# Reshaping a nanobody against ribosomal protein bS6

The target is small ribosomal subunit protein bS6 from Candidatus Cloacimonadota.

Target sequence: MENKTERNAMKKFYESMIIIKPLSEEETNQTIETVKNFLTEREAEIDNVNVWGLRRLAYEIEKQADGYYVILYFTLEPNHIKALENFYRLNENIIRFNVIKKDKK

Starting nanobody, numbered sequentially along the chain: QVQLQESGGGLVQPGGSLRLSCAASGFTGSFATMGWFRQAPGKEREFVAASVGGGLLTNYADSVKGRFTISTDNAKNTVYLQMNSLNSGDTAVYYCAAAVSFVDILDARENYDYWGQGTQVTVSS

A model of the two together, with the target as the first chain:
């Protein structure tokens, strides 16, 4: 049965930006770890997590003037992307996000 | 084949305004970063502004902050540069650039994948 090989071939490369509201270092790290766990629980391969850090927002978002920017690079089956976006949307510490499908790594 | 096409350049008096546009063709996805660079005669191409993540982060060179505004129409893969209070130091060829990845303001121009041909902006009395 070759379903595992076909399932692996279905994984796609993604880049995701998340903006975390300004919090303590501990709370910020925990938010990042929660996202990484969500991904790895769904068999994602995380290639990189690039922390850009605190930036002034172009517009105030949820009464925040600044945001903490993190870029995640991972492979994931496309059928999990809606769940990821909903997970982001429900996380009180993530004020904005973007997910981009890549044609190749 | 991806092409970026700038428009809106021209001759303008000091204190005037121009709006540059850049439309992408031949690309079926969305660009993660779109931005503007400029090159004056005898100078190196320099960063002007960028919109990252469809506007989730906007960055400006210090020389244009408060005078220039970058914006995007993500449905059309189009980026704009509103240039106000122009002075002679703004005279340059303006280039549109795009990247399929998120590009931080600290990254060099080599992180952009596609470039337009440029549009001339001339500020003279």

All structures and outcomes here come from a prediction model rather than measurement, and real binding may differ.

1. The first mutant combines S101K, F102M and V103Y in the nanobody's CDR3. In the starting template, Ser101 hydrogen-bonds to the target's Glu15 and Lys102, and Val103 grazes its Trp52. Phe102 lies against the target's Glu15, Ser16, Met17, Trp52, Ile71, Asn98 and Ile100, with a backbone hydrogen bond to Glu15. The mutant ranks far lower and cannot be placed reliably. Losing such a well-surrounded ring may be costly, as may putting a lysine beside the target's own.

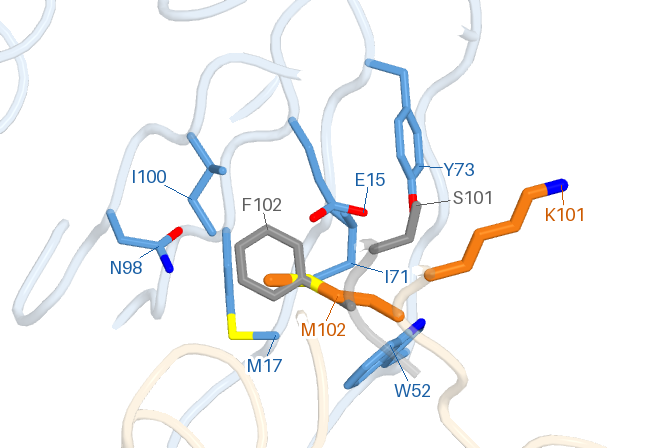
F102M and S101K near the target's Glu15, Met17 and Trp52, with old side chains gray, new ones orange and target residues blue. Only one of the repeated predictions is pictured each time, with dashes for its possible hydrogen bonds; a bond that most other predictions lack is treated as absent in the text.

2. D104E lengthens a CDR3 aspartate that rests on the target's Trp52 and forms a salt bridge with its Arg55. The ranking is essentially unchanged, and the template stays. Glutamate keeps both interactions and adds a hydrogen bond to Trp52, so either acid seems to fit.

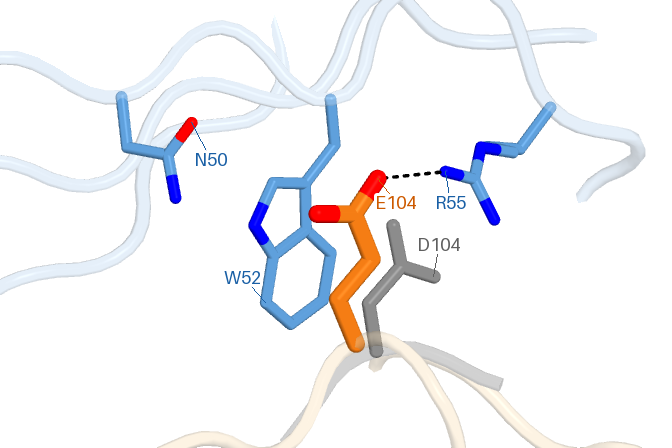
D104E beside the target's Trp52 and Arg55.

3. L56Y alters a CDR2 leucine that touches the target's Met17, Ile19, Arg96 and Phe97, and whose backbone bonds to Tyr69. Predicted binding is much weaker. The tyrosine leaves Met17 and Phe97 for Tyr59 and Ile61, and gains a backbone hydrogen bond with Ala58. Its bulk may be awkward, though the contacts alone do not explain the drop.

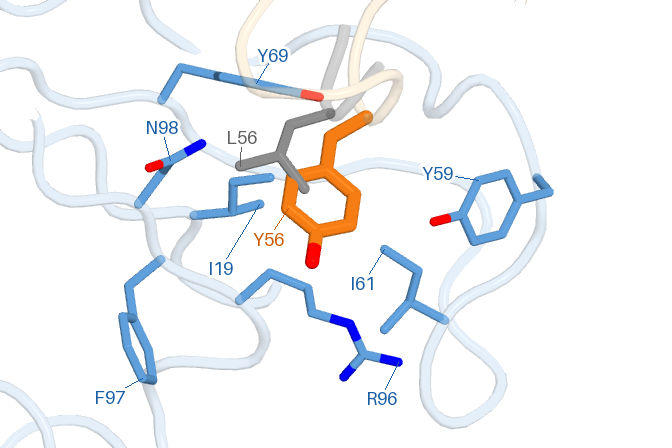
L56Y among the target's Ile19, Tyr59, Ile61 and Arg96.

4. S101R, F102V and D104E together change the nanobody's contacts with the target's Glu15, the patch around Met17, and Arg55. This mutant ranks far lower, with no dependable docking. Since D104E was neutral alone, suspicion falls on the long, positive arginine and on a valine too short to replace the ring.

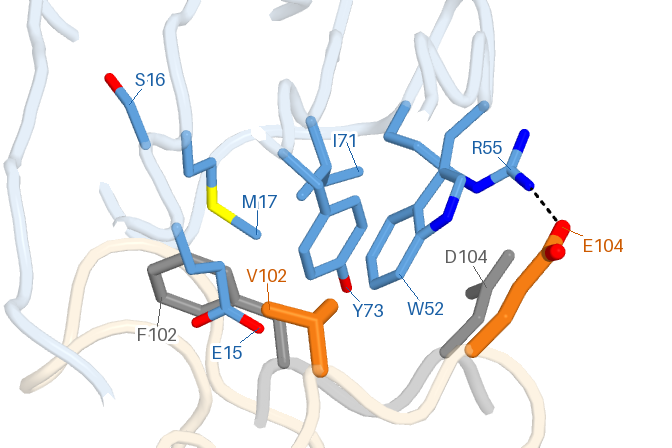
F102V and D104E near the target's Met17, Trp52 and Arg55.

5. Next come L56T, L57Q and S101E. The nanobody's Leu56 touches the target's Met17 and Ile19, its Leu57 lies against Trp52, Arg55 and Tyr69, and its Ser101 bonds to Glu15 and Lys102. The ranking falls a long way, and the binding position becomes uncertain. Polar replacements for the leucines probably weaken hydrophobic packing, and the new glutamate could repel Glu15.

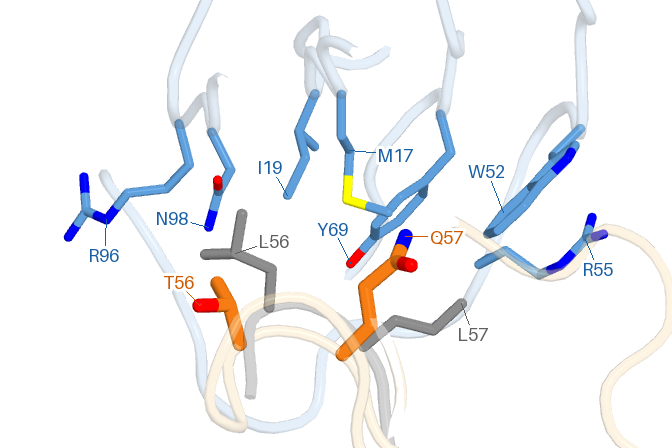
L56T and L57Q overlaid on the template's pose, near the target's Met17, Trp52 and Tyr69.

6. This mutant carries G54N, V100T and D104P. Gly54 in CDR2 has no lasting partner, Val100 leans on the target's Lys102, and Asp104 pairs with its Arg55. It is predicted to bind much more weakly. Asn54 brushes the target's Asn98 and Thr100 gains a backbone hydrogen bond to Lys102, but the salt bridge and Ser101's bond to Glu15 disappear. Proline is a plausible cause, since it removes the charge and constrains the loop.

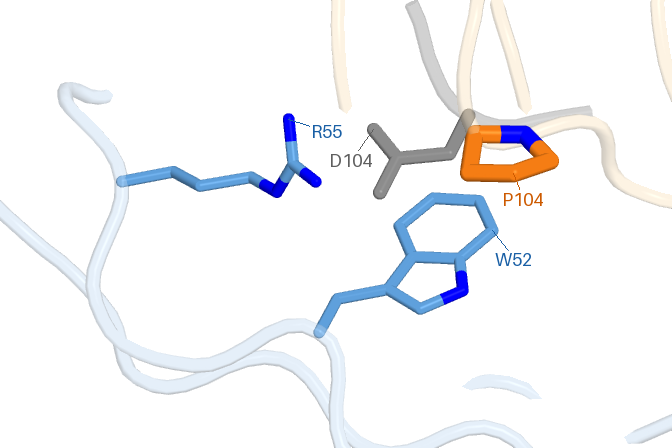
D104P beside the target's Trp52 and Arg55.

7. V103I, D104E and I105G change consecutive CDR3 residues: Val103 skims the target's Trp52, Asp104 pairs with its Arg55, and Ile105 has no consistent contact. The mutant ranks lower. These contacts persist, and the nanobody's Thr58 even settles against the target's Ala58, so the interface offers no clear explanation. Glycine may loosen the loop.

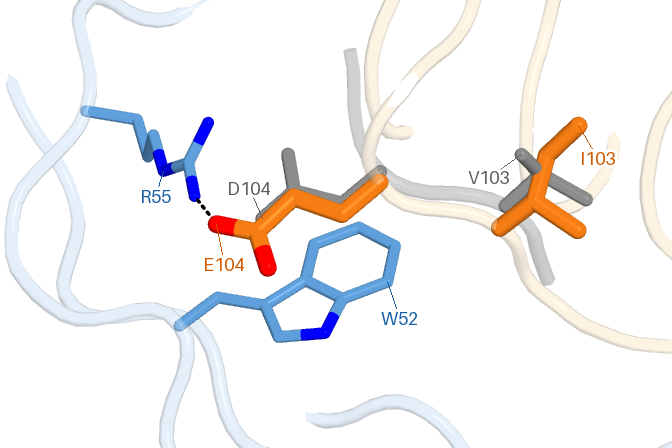
D104E and V103I near the target's Trp52 and Arg55.

8. G54E, L57I and T58I all fall in CDR2. Gly54 has no regular partner, Leu57 sits against the target's Trp52, Arg55 and Tyr69, and Thr58 just reaches its Ala58. The result ranks far below the template, without a reliable binding position. Isoleucine branches closer to the backbone than leucine and may fit poorly at 57, or the turn may need glycine at 54.

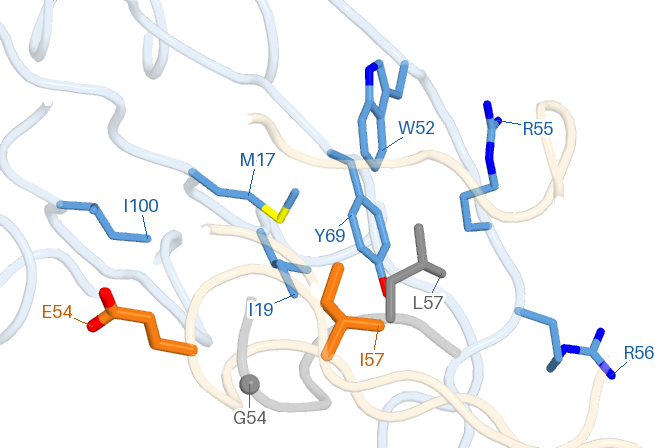
L57I and G54E near the target's Met17, Trp52, Arg55 and Tyr69.

9. L56P, T58V and D104E replace the leucine by the target's Met17 and Ile19, the threonine by its Ala58, and the aspartate paired with its Arg55. Predicted binding is tighter, and this mutant becomes the template. Pro56 meets the target's Ile19, Leu57, Tyr59 and Ile61, with a backbone-to-backbone hydrogen bond to Ala58. Val58 stays peripheral and Glu104 keeps the salt bridge. Tyrosine at 56 made similar contacts yet fared badly, so proline's compact, rigid ring may be what helps, although it is never tested alone.

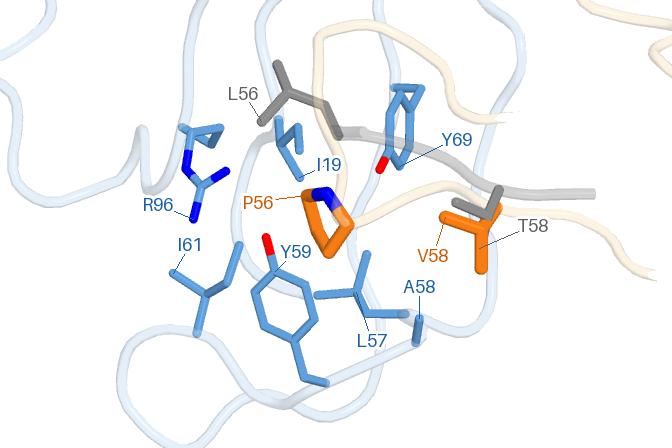
L56P and T58V near the target's Leu57, Ala58, Tyr59 and Ile61.

10. F102S swaps the nanobody's ring, nestled among the target's Met17, Trp52, Ile71 and Ile100, for a small hydroxyl side chain. The mutant ranks far lower and finds no convincing placement. This lone substitution shows that the position matters, most likely because serine cannot cover that hydrophobic patch.

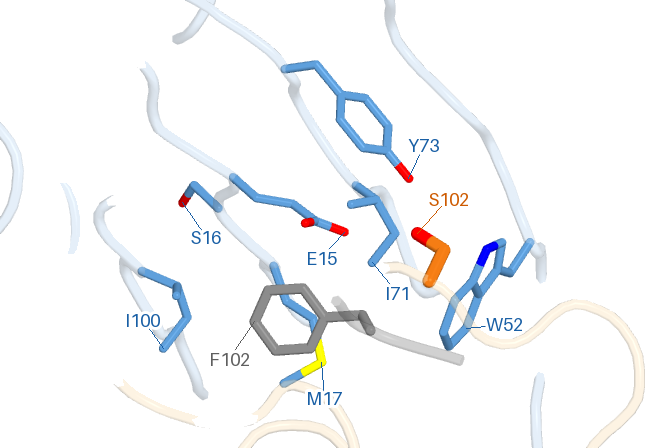
F102S overlaid on the template's pose, near the target's Met17, Trp52 and Ile71.

11. S30G, V58T and F102L arrive together. Ser30 in CDR1 lightly contacts the target's Ile100, Val58 grazes its Ala58, and Phe102 covers the patch around Met17. Binding is predicted to be far weaker, and the docking is unresolved. Leucine is hydrophobic but lacks the broad, flat ring, which may matter more than the peripheral changes.

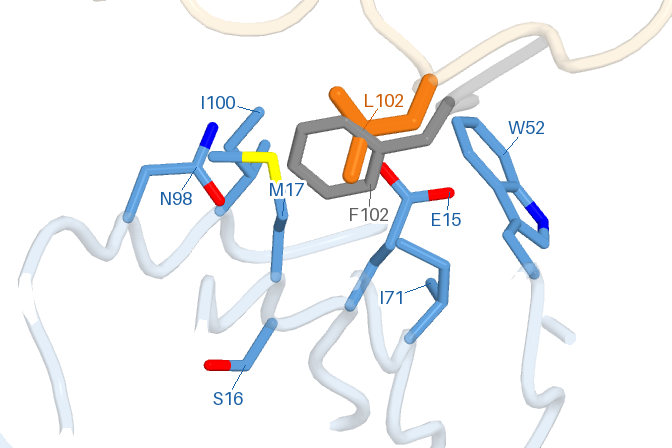
F102L among the target's Met17, Trp52, Ile71 and Ile100.

12. V100T gives a hydroxyl to the CDR3 residue that leans on the target's Lys102. The mutant ranks higher and takes over as the template. Threonine keeps valine's shape while hydrogen-bonding to Lys102 through both backbone and side chain, which probably suits this polar partner better. That suggests the drop in mutant 6 came from the accompanying substitutions.

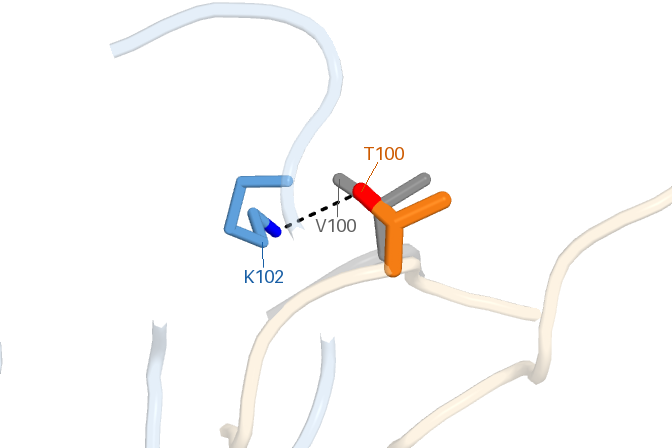
V100T beside the target's Lys102.

13. In the next mutant, G53S, L57I and S101T make modest changes of shape. Gly53 lies close to the target's Met17 and Asn98. The nanobody's Leu57 touches Trp52, Arg55 and Tyr69, now with a backbone bond to Tyr69, and Ser101 links Glu15 and Lys102. The ranking drops sharply. Ser53 bonds to Asn98, but Ile57 loses Arg55 and the backbone bond, while Thr101 loses Lys102. Early branching may fit poorly at either position.

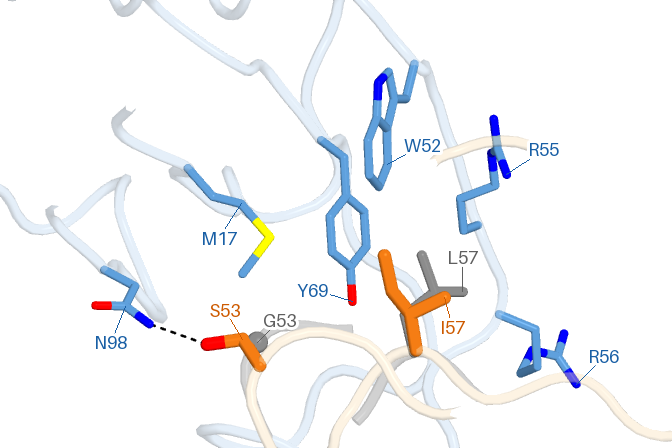
L57I and G53S near the target's Trp52, Arg55, Tyr69 and Asn98.

14. E110G removes a CDR3 side chain that has no persistent contact with the target. The mutant is predicted to bind far more weakly. Glycine makes no contact either, so the interface does not explain the result. The glutamate may support the loop's shape, or glycine may make it too flexible.

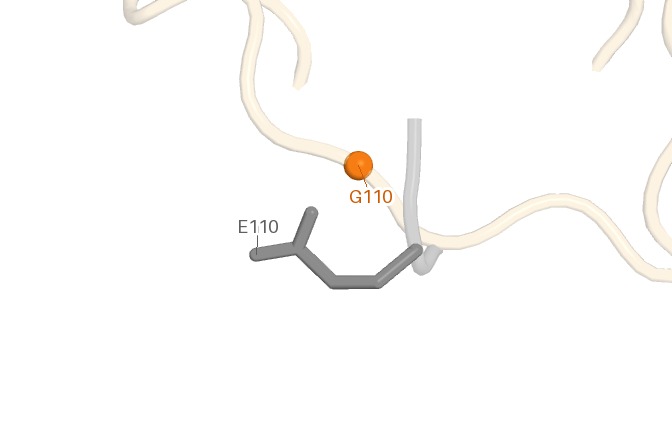
E110G with the template overlaid on the mutant's pose and no target residue close enough to draw.

15. T33I in CDR1 joins I105D and A108R in CDR3, all at positions without a regular target partner. This combination ranks higher and is the new template. The new side chains also stay off the target, but the backbones of the nanobody's Gly53 and Gly54 now hydrogen-bond to Asn98 and Arg96, respectively. Its Leu57 loses the backbone bond to Tyr69, and its Phe102 loses touch with Ser16. The loops may be settling differently, though no single substitution can be credited.

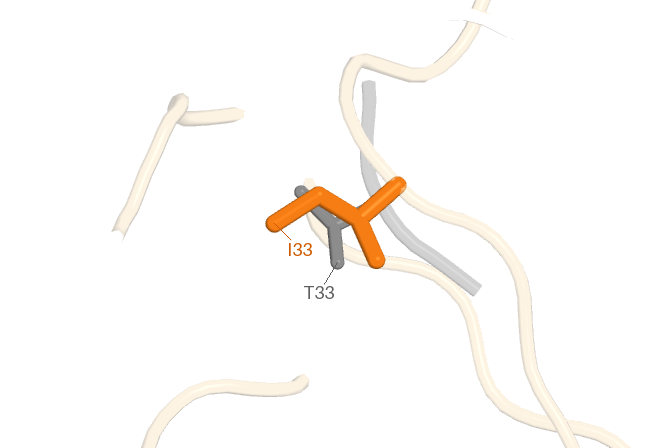
T33I, with no target residue close enough to draw.

16. L57H, F102Y and E104I change nanobody residues that all touch the target's Trp52, with Phe102 also reaching Met17 and Ile71, and Glu104 pairing with Arg55. The mutant ranks much lower and has no trustworthy placement. Isoleucine cannot form the salt bridge, and histidine and tyrosine bring polar groups into largely hydrophobic surroundings. Any of these could be responsible.

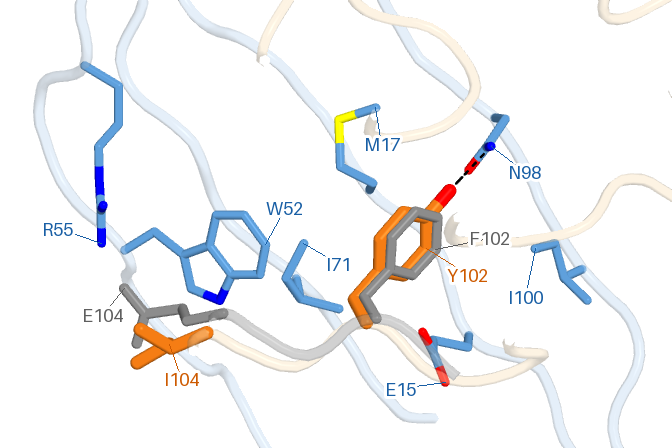
F102Y and E104I near the target's Met17, Trp52, Arg55 and Ile71.

17. G53Y, L57D and V103F follow. Gly53's backbone bonds to the target's Arg96 and Asn98, while Leu57 rests on its Trp52 and Tyr69, and Val103 skims Trp52. Predicted binding weakens greatly, and no clear arrangement emerges. A ring at 53 probably crowds the close backbone approach, and aspartate is a poor match for the aromatic neighbours of 57.

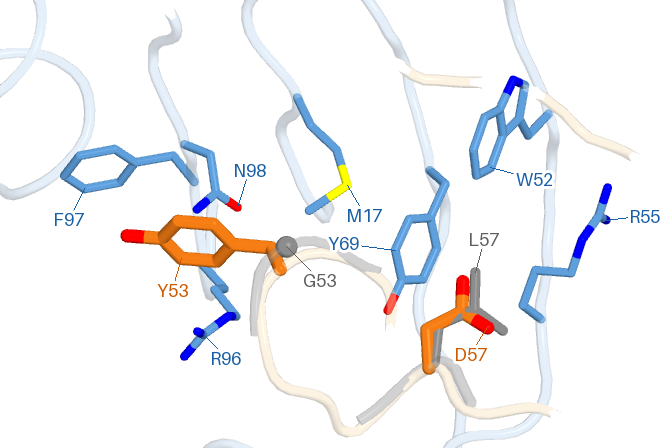
G53Y and L57D overlaid on the template's pose, near the target's Trp52, Tyr69, Arg96 and Asn98.

18. G55R puts a long, positive side chain on a CDR2 glycine that brushes the target's Tyr59 and Arg96. It ranks far below the template. The arginine makes only glancing contact with Ala58 and Tyr59, while the bonds from Gly53 to Asn98 and from Gly54 to Arg96 vanish. Pro56 also shifts from the target's Leu57 to Ile19. A side chain here seems to displace the whole turn.

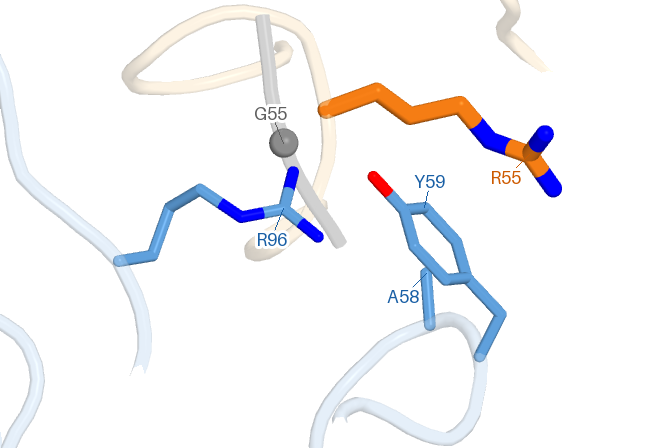
G55R near the target's Ala58, Tyr59 and Arg96.

19. F31I, G53W and G55Y alter a CDR1 residue that grazes the target's Ile100, the glycine bonded to its Arg96 and Asn98, and the glycine beside its Tyr59. The mutant ranks far lower and cannot be docked with any certainty. Large rings probably leave the turn no room to approach the target.

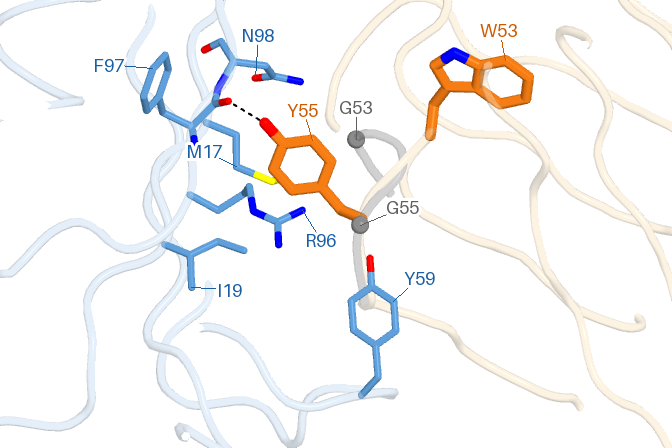
G55Y and G53W near the target's Tyr59, Arg96 and Asn98.

The best design overall is mutant 15, which carries T33I, L56P, T58V, V100T, D104E, I105D and A108R. It ranks far higher than the starting nanobody, and its interface is predicted with confidence.

Final sequence: QVQLQESGGGLVQPGGSLRLSCAASGFTGSFAIMGWFRQAPGKEREFVAASVGGGPLVNYADSVKGRFTISTDNAKNTVYLQMNSLNSGDTAVYYCAAATSFVEDLDRRENYDYWGQGTQVTVSS

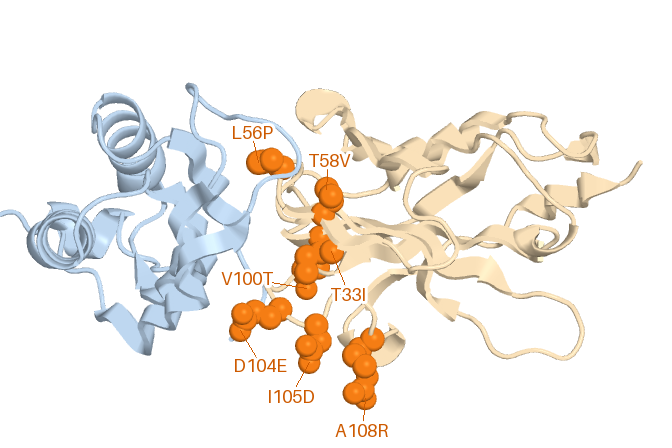
The final complex, with the target pale blue, the nanobody pale orange and side chains that differ from the start as orange spheres.

The predictions favor a binder that covers the target's strands around Met17, Trp52, Ile71 and Ile100 with a phenylalanine at 102. Around that anchor in CDR3, they favor threonine at 100 and serine at 101 for hydrogen bonds to the target's Lys102 and Glu15, and either acid at 104 for its Arg55. In CDR2, the preferred design has Val52 and Leu57 against the target's Trp52, a compact proline at 56 against its Leu57 to Ile61 loop, and glycines at 53 to 55 that let the backbone reach its Arg96 and Asn98.

The predictions disfavor shrinking the binder's Phe102, adding bulk to the glycine turn and placing tyrosine at 56. Replacing its Leu57, Ser101 or the charge at 104 also looks risky, though that evidence comes only from combined substitutions. Residues off the interface deserve care too: the predictions favor keeping Glu110, and favor Ile33, Asp105 and Arg108 as a set.